Client: The target is a histidine kinase from Burkholderiaceae, possibly just one domain of it, with this sequence: MTVDLVAVADDVIEFYEPTAEEKGIVFDYRRTAPGAIEVHGDRNLLFEALANLVENAIKFAPDAGHVSVHVFHDATGFGITIADDGPGIAPEERQAVLRRFYRSEASRHTPGNGLGLSLTHAVAGMHGMSIRFNDVPTGCSVTLIRNSGAALIRMAD

The starting minibinder is: PSEELLRAIDEAADRVDEPRAKRLLKRMGKYIKENGLPEEKVEELIEDIKDIADEWAELKKAAQ

The two are predicted to dock like this:
Amino acid sequence: MTVDLVAVADDVIEFYEPTAEEKGIVFDYRRTAPGAIEVHGDRNLLFEALANLVENAIKFAPDAGHVSVHVFHDATGFGITIADDGPGIAPEERQAVLRRFYRSEASRHTPGNGLGLSLTHAVAGMHGMSIRFNDVPTGCSVTLIRNSGAALIRMAD
Amino acid sequence: PSEELLRAIDEAADRVDEPRAKRLLKRMGKYIKENGLPEEKVEELIEDIKDIADEWAELKKAAQ
């Protein structure tokens, strides 16, 4: 089944805007893709994977904080970057969080929906995509990414 | 499609009480059965599925 990842992102943003508003979060959505981003997969699985990332960003952002979502498609590939200005995830914990339902000390005390990154990681892999933690000075920045015509070689450091 | 992977998904879906996660696990199983999965992804996904099930077992114990 062909899925438009841009349409999925649009739907996730619309779904979570009320939640972000309740927390006073500035919700920045930006798209630098020339058009539709077609992925072979399952729309509901992709929605839930992206929803989990967005929901976590809202959950960990401070009250009156910022969450950004950036959909991109360029010569090297496509993806969606979700960033927040919360406490973030320590670099040494990133691989453990991706591979297991591992909860950092900061996230153990924050209420959530229980999906975790393990389920999101599983769905991304099924669709030929991966999850990358970006190096940022503050907060957390995560990209759901697929490299155009290339293997998923950017998961390792 | 790998029978081990589909069995792991079915077992996880049976053990997970959270409706959203259970529904997603069942949908993953259906997708893999209908479309397959590249061989190089199978082992990692099995590990992910078992981790999901183990985490829910730990959450249930903590709730007691």

Consultant: All structures and outcomes here are computed, with each swap's effect inferred from a predicted interface rather than measured.

Client: In the first trial, is I32K in the binder's second helix harmful or helpful?

Consultant: Harmful, apparently, and by a large margin. The binder's Ile32 rests against the target's Met126, which lysine hardly reaches. The binder's Met28 and Tyr31 pick up the target's Val123 and Leu45, respectively, without making up the loss. The likely lesson is that this greasy methionine needs a hydrophobic neighbor and tolerates a charged one poorly. The starting design remains our template, the best so far, on which each swap is made.

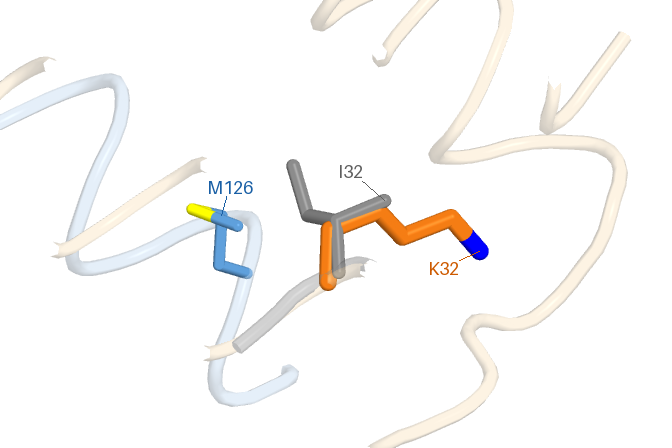
I32K beside the target's Met126, with the old side chain gray, the new one orange and target residues blue. Each close-up shows one of several predicted models, with close polar atoms joined by dashes; a bond that most other predictions lack is treated as absent in the text.

Client: What is the predicted impact of R20N, in the same helix, on binding strength?

Consultant: Predicted binding is essentially unaffected. The binder's Arg20 forms a salt bridge with the target's Glu48 and lies against its Leu115, while the shorter, neutral asparagine only grazes Glu48. The binder's Ala21 now meets that leucine, and its Tyr31 reaches the target's Met1, which may compensate. The template keeps arginine.

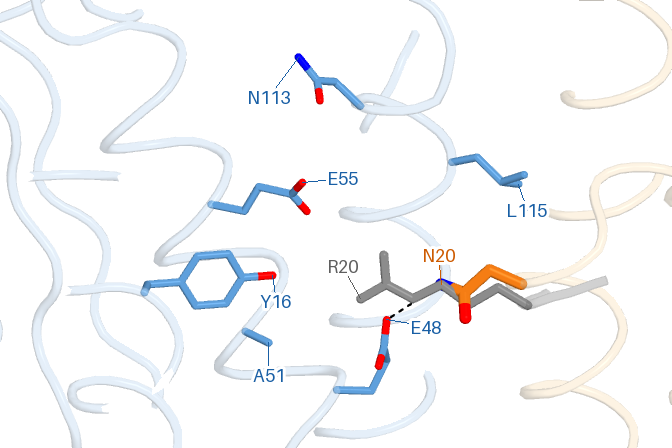
R20N with the target's Glu48, Leu115 and nearby residues.

Client: What does L59N, in the third helix, do to the modelled strength of the complex?

Consultant: Nothing notable is predicted. Leucine and asparagine alike only brush the target's Arg103. With the binder's position 59 so lightly engaged in this template, going from hydrophobic to polar probably has little to disturb. Leucine stays.

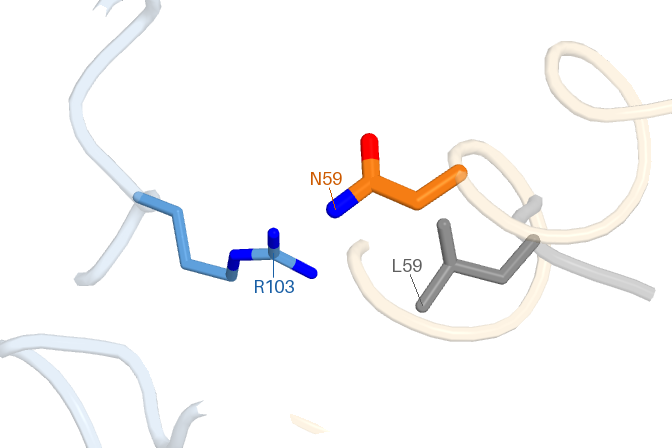
L59N near the target's Arg103.

Client: Does L24I, in the second helix, undermine what the template already does well?

Consultant: No, it is predicted to build on it. Both side chains sit against the target's Glu48, Leu115 and Leu119, so the differences lie elsewhere. The binder's Leu25 gains the target's Leu119 and its Met28 gains Val123. Meanwhile, the binder's Glu44 loses its hydrogen bond and packing with the target's His121, and the binder's Leu45 leaves the target's Met126. Isoleucine branches closer to the backbone, which may settle this helix better on the hydrophobic surface. L24I enters the template.

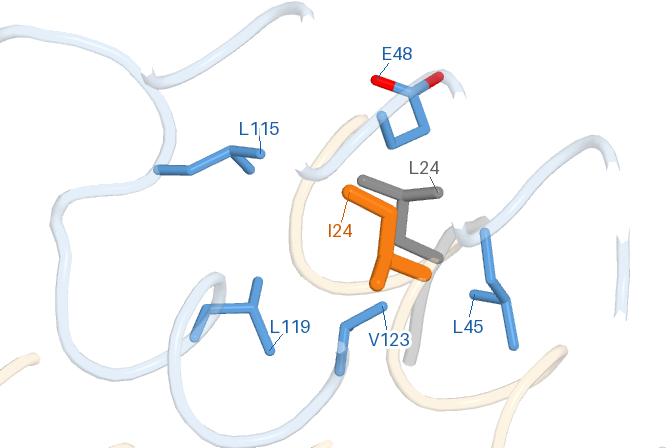
L24I among the target's Leu45, Glu48, Leu115, Leu119 and Val123.

Client: Is D51F, in the third helix, harmful or helpful?

Consultant: Helpful, apparently. The binder's Asp51 makes only glancing contact with the target's Arg99, whereas phenylalanine lies against Arg100 and Ser118. The binder's Leu45 also regains the target's Met126, though the binder's Glu55 loses a hydrogen bond to the backbone of the target's Arg100. A broad ring can probably cover this junction of loop and helix in a way a small carboxylate cannot. D51F is carried forward.

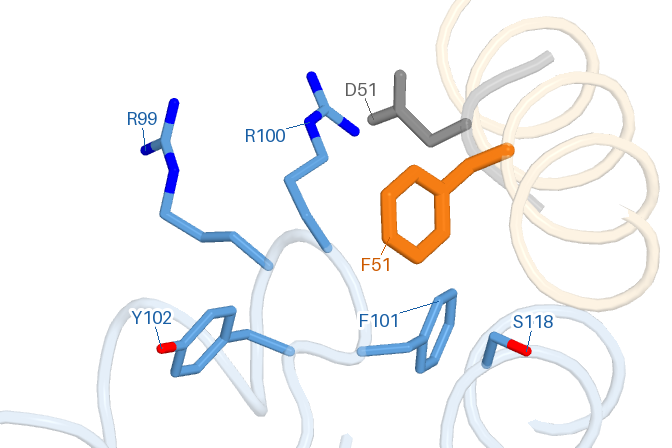
D51F with the target's Arg99, Arg100, Phe101, Tyr102 and Ser118.

Client: How does E55L, a turn farther along that helix, affect predicted binding strength?

Consultant: Predicted binding strength increases. The binder's Glu55 scarcely meets the target's Phe101, but leucine settles onto its Leu115. The binder's Leu59 now engages the target's Gly114 and Leu115 too, although the binder's Met28 loses the target's Val123. Replacing a charge with a hydrophobic group seems to let this end of the helix close over the target's leucine. The template now holds L24I, D51F and E55L.

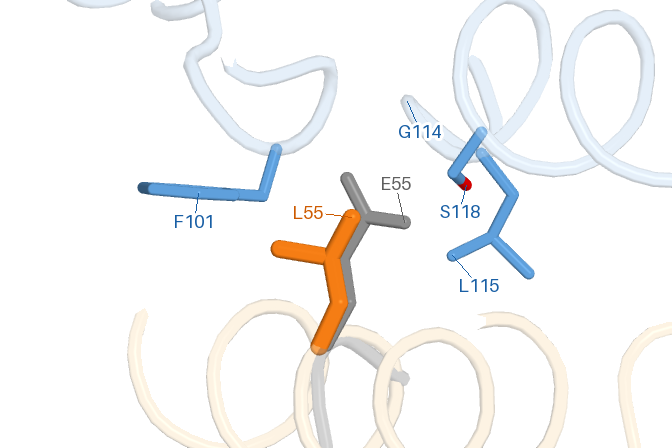
E55L with the target's Phe101, Gly114, Leu115 and Ser118.

Client: What is R27Y, in the second helix, expected to do to the strength of the complex?

Consultant: It weakens it, by prediction. The binder's Arg27 lies along the target's Asp42, Asn44 and Leu45, forming a salt bridge with Asp42. Tyrosine keeps Asn44 and Leu45 and adds Glu48, but loses the aspartate. A few contacts appear elsewhere, while the binder's Leu25, Tyr31 and Leu59 let go of the target's Leu119, Met126 and Gly114, respectively. The missing charge pair is a plausible cause, since a neutral ring cannot supply it. Arginine stays.

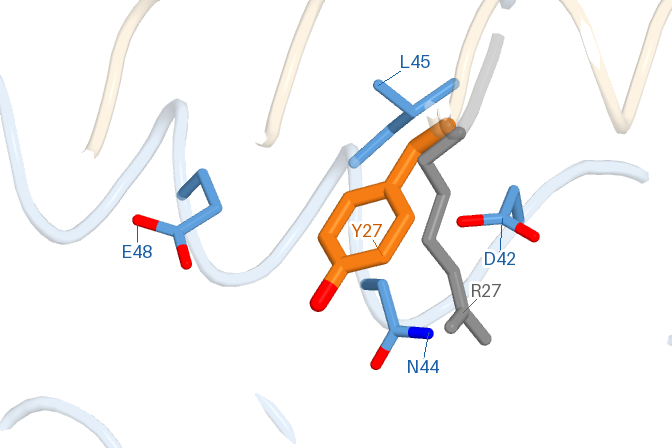
R27Y with the target's Asp42, Asn44, Leu45 and Glu48.

Client: Does I24Y, also in the second helix, undermine what the template does well?

Consultant: Yes, the prediction is that it does. Like the binder's Ile24, tyrosine sits against the target's Glu48 and Leu119, and it even adds hydrogen bonding to Glu48, including its backbone. The contacts alone therefore don't explain the decline. Since isoleucine does better than both leucine and tyrosine, the site may prefer a compact, hydrophobic shape to a bulky ring with a polar tip. The template keeps isoleucine.

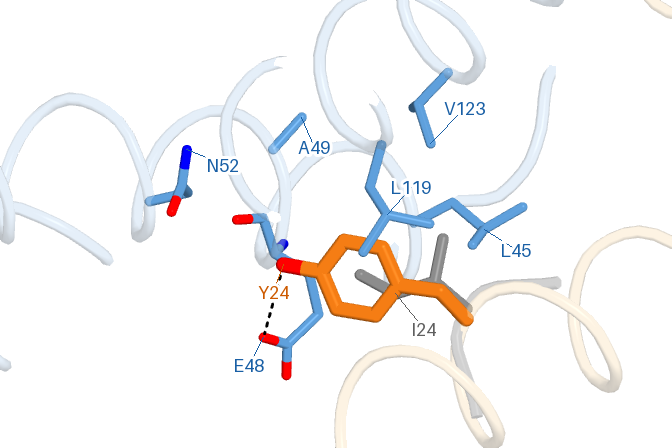
I24Y with the target's Glu48, Leu119 and surrounding residues.

Client: Is K61R, near the end of the third helix, harmful or helpful?

Consultant: Neither, apparently. The binder's position 61 has no lasting contact with the target as lysine or as arginine. The swap preserves a positive charge away from the interface, so little change makes sense. Lysine stays.

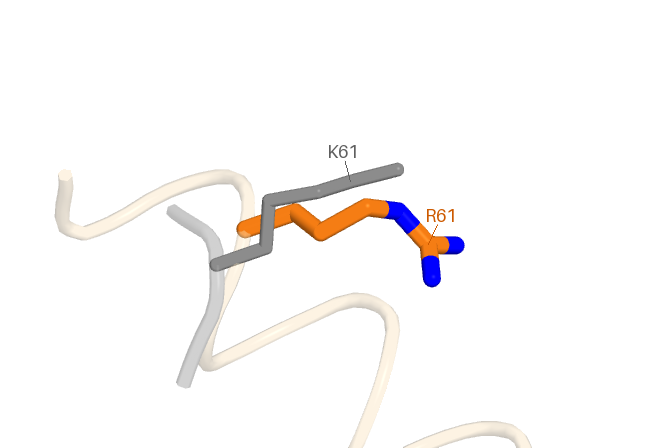
K61R, with no target residue close enough to be drawn.

Client: What is the predicted impact of L45P, in the binder's third helix?

Consultant: Predicted binding strength falls sharply. The binder's Leu45 nestles against the target's Ala122 and Met126, but proline holds no steady contact, and the whole binder shifts. Its Met28 loses the target's Ala122, its Leu37 loses Met126, and its Asp48 loses a hydrogen bond to His121. New contacts from the binder's Arg20 to the target's Tyr16, Ala51 and Asn52 don't rescue it. Proline lacks the backbone hydrogen a helix needs, so it probably distorts the helix as well as removing hydrophobic packing. Leucine is retained.

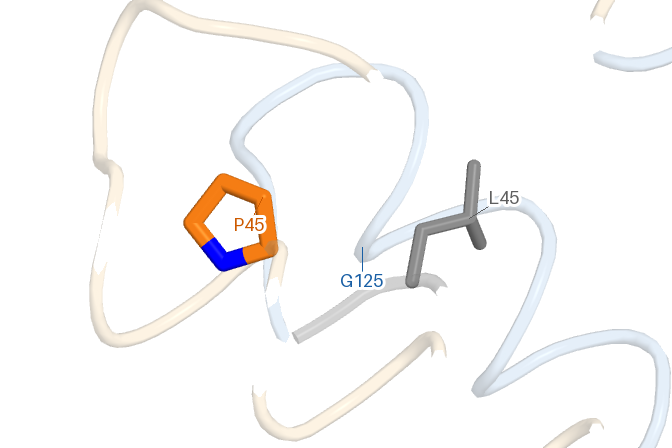
L45P near the target's Gly125, with the old binder laid onto the new pose.

Client: What does R23E, in the second helix, do to the modelled strength of the complex?

Consultant: Nothing notable in the prediction. The binder's Arg23 has a salt bridge to the target's Glu48, and glutamate makes no stable contact. That even a charge reversal is tolerated suggests this bridge contributes little, perhaps because the binder's Arg20 can also pair with that glutamate. The template is unchanged.

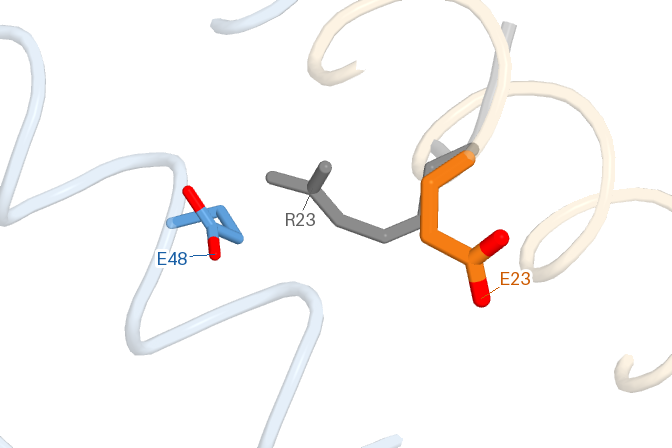
R23E near the target's Glu48.

Client: Does E44V, in the third helix, undermine the template?

Consultant: No, it is predicted to keep pace. The binder's Glu44 by now only skims the target's His121, its hydrogen bond having gone with L24I. Valine makes no consistent contact, so there seems little to lose or gain. Glutamate stays.

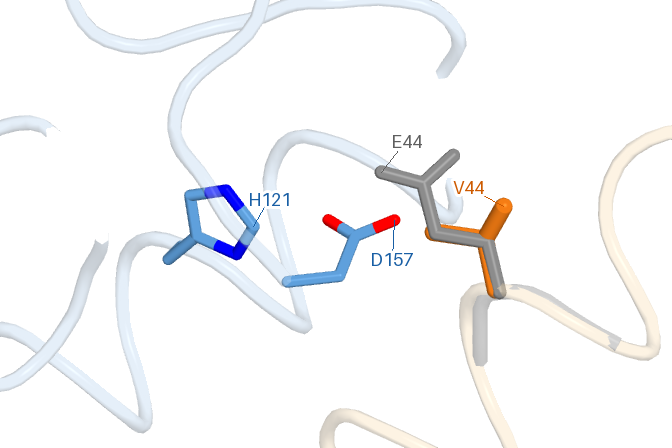
E44V with the target's His121 and Asp157.

Client: Is K41Y, early in the third helix, harmful or helpful?

Consultant: Apparently neither. The binder's Lys41 just grazes the target's Gly125, while tyrosine lies against its Met126 and Gly128. The added packing brings no clear predicted benefit, possibly because several binder side chains already cover that methionine. The template keeps lysine.

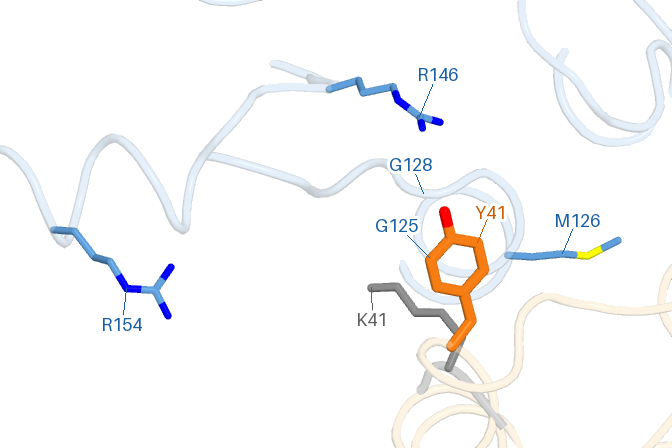
K41Y with the target's Gly125, Met126, Gly128, Arg146 and Arg154.

Client: How does E18N, in the loop before the second helix, affect predicted binding strength?

Consultant: Predicted binding strength decreases. The binder's Glu18 lies against the target's Asn113 and hydrogen-bonds to it. Asparagine loses that partner and only brushes the target's Leu115, which the binder's Leu59 also stops contacting. Glutamate's extra length, and perhaps its charge, seems to help tether the two loops together. It stays.

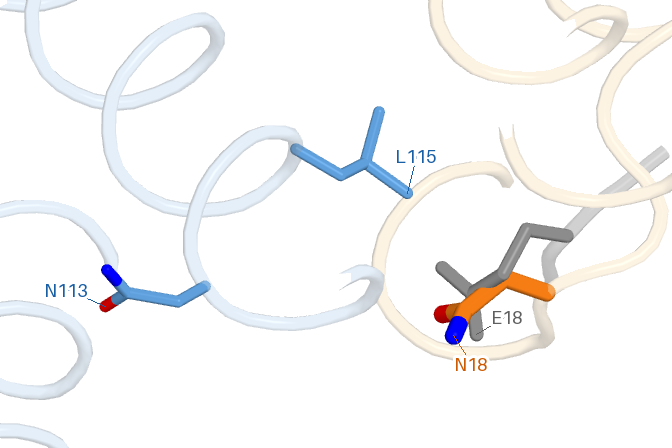
E18N with the target's Asn113 and Leu115.

Client: What does R23K, back in the second helix, do to the predicted strength of the complex?

Consultant: Nothing of note is predicted. Lysine retains the positive charge of the binder's Arg23 but not its salt bridge to the target's Glu48, and finds no other steady partner. Together with R23E, this suggests that the bridge is dispensable and the charge here matters little. Arginine remains.

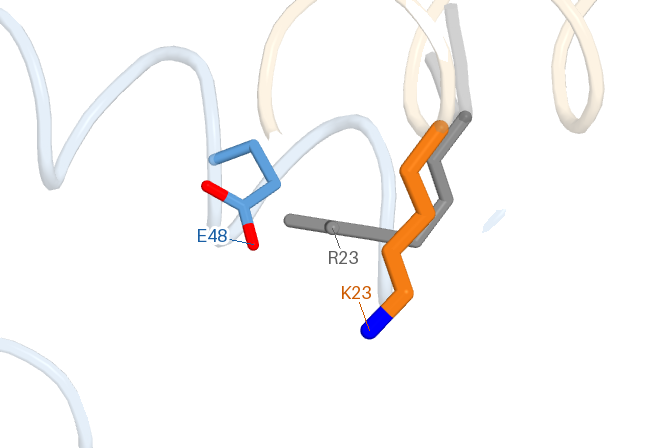
R23K near the target's Glu48.

Client: Does I52T, in the third helix, undermine what the template does well?

Consultant: Yes, it is predicted to undermine it. The binder's Ile52 rests on the target's Ser118 and Leu119. Threonine keeps Leu119 and hydrogen-bonds to Ser118, and the binder's Leu55 gains the target's Arg103. However, the binder's Met28 loses the target's Ala122, and its Leu59 loses Gly114 and Leu115. A smaller, polar side chain probably fills this central spot less well, and a hydrogen bond doesn't repay that. Isoleucine stays.

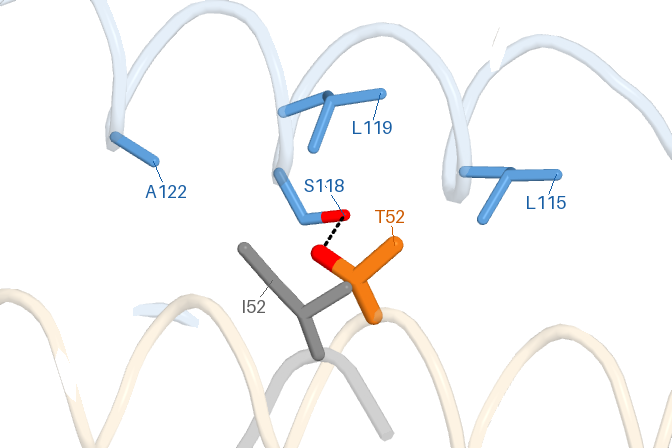
I52T with the target's Leu115, Ser118, Leu119 and Ala122.

Client: Is N35Y, at the end of the second helix, harmful or helpful?

Consultant: Neither, it appears. The binder's Asn35 has slight contact with the target's Met1, and tyrosine makes fuller contact. That methionine starts the chain and may be too mobile to give a useful hold. The template keeps asparagine.

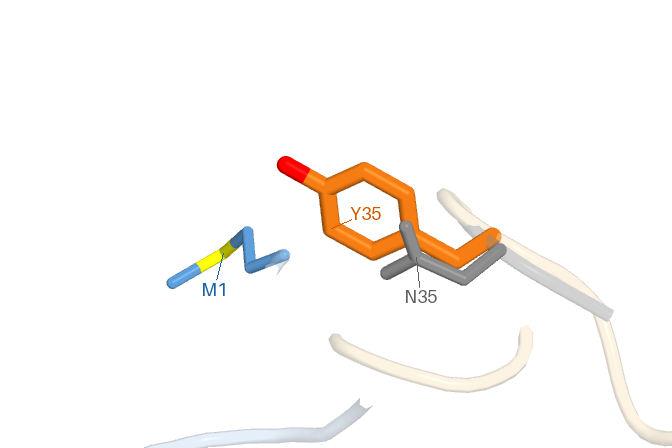
N35Y beside the target's Met1.

Client: What is the predicted impact of L55F, in the third helix, on binding strength?

Consultant: Binding is predicted to weaken. The binder's Leu55 sits on the target's Leu115. Phenylalanine keeps that contact and adds Arg103 and Gly114, but the binder's Leu59 loses both Gly114 and Leu115, so the ring may be crowding out its neighbor. With leucine ahead of glutamate and phenylalanine alike, a medium-sized hydrophobic group seems the best fit. Leucine stays.

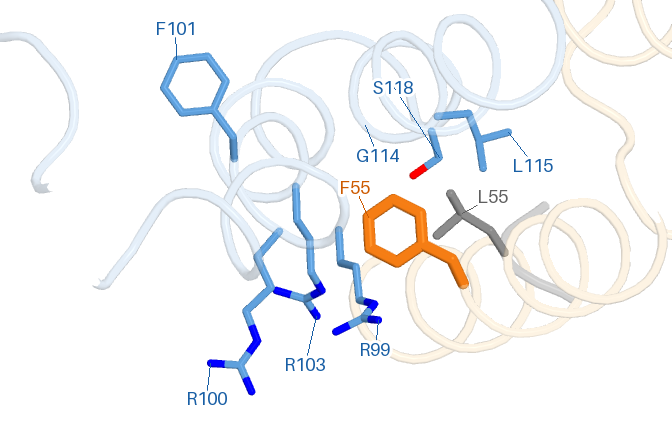
L55F with the target's Arg103, Gly114, Leu115 and nearby residues.

Client: Which design comes out best overall?

Consultant: The template carrying L24I, D51F and E55L. It is predicted to bind far better than the starting design, with a confidently modelled interface. Its sequence is: PSEELLRAIDEAADRVDEPRAKRILKRMGKYIKENGLPEEKVEELIEDIKFIADLWAELKKAAQ

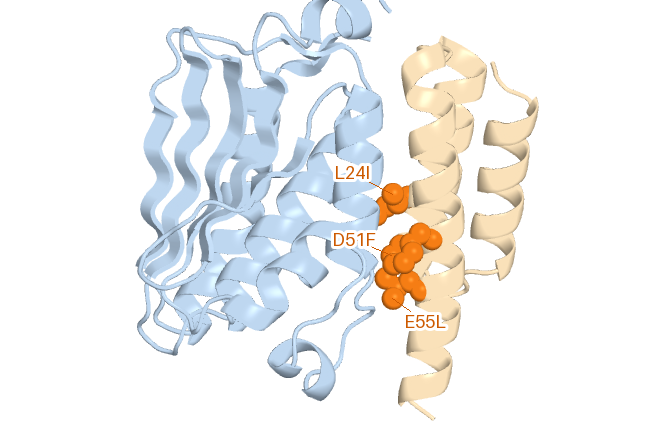
The whole final complex, with the target pale blue, the binder pale orange and side chains that differ from the start as orange spheres.

Client: So what does this target want from a binder?

Consultant: The predictions favor hydrophobic cover along the target's helix from Leu115 to Met126, supplied by the binder's second and third helices. Around the target's Met126, that means the binder's Ile32 and Leu45, alongside Met28, Tyr31 and Leu37. Over the target's Leu119, they favor isoleucine at binder positions 24 and 52. The binder's aromatic Phe51 suits the target's Phe101 and Ser118, and its Leu55 suits the target's Leu115, leaving room for the binder's Trp56 and Leu59.

Among polar contacts, the predictions favor the binder's Arg27 paired with the target's Asp42, and its Glu18 reaching the target's Asn113. The salt bridges from the binder's Arg20 and Arg23 look individually dispensable, and the swaps tried at binder positions 35, 41, 44 and 61 change little.

They argue against lysine at binder position 32, proline at 45, threonine at 52 and large rings at 24, 27 or 55. Extra contacts or hydrogen bonds are not enough when they come with a poorer fit or displace a neighbor's packing.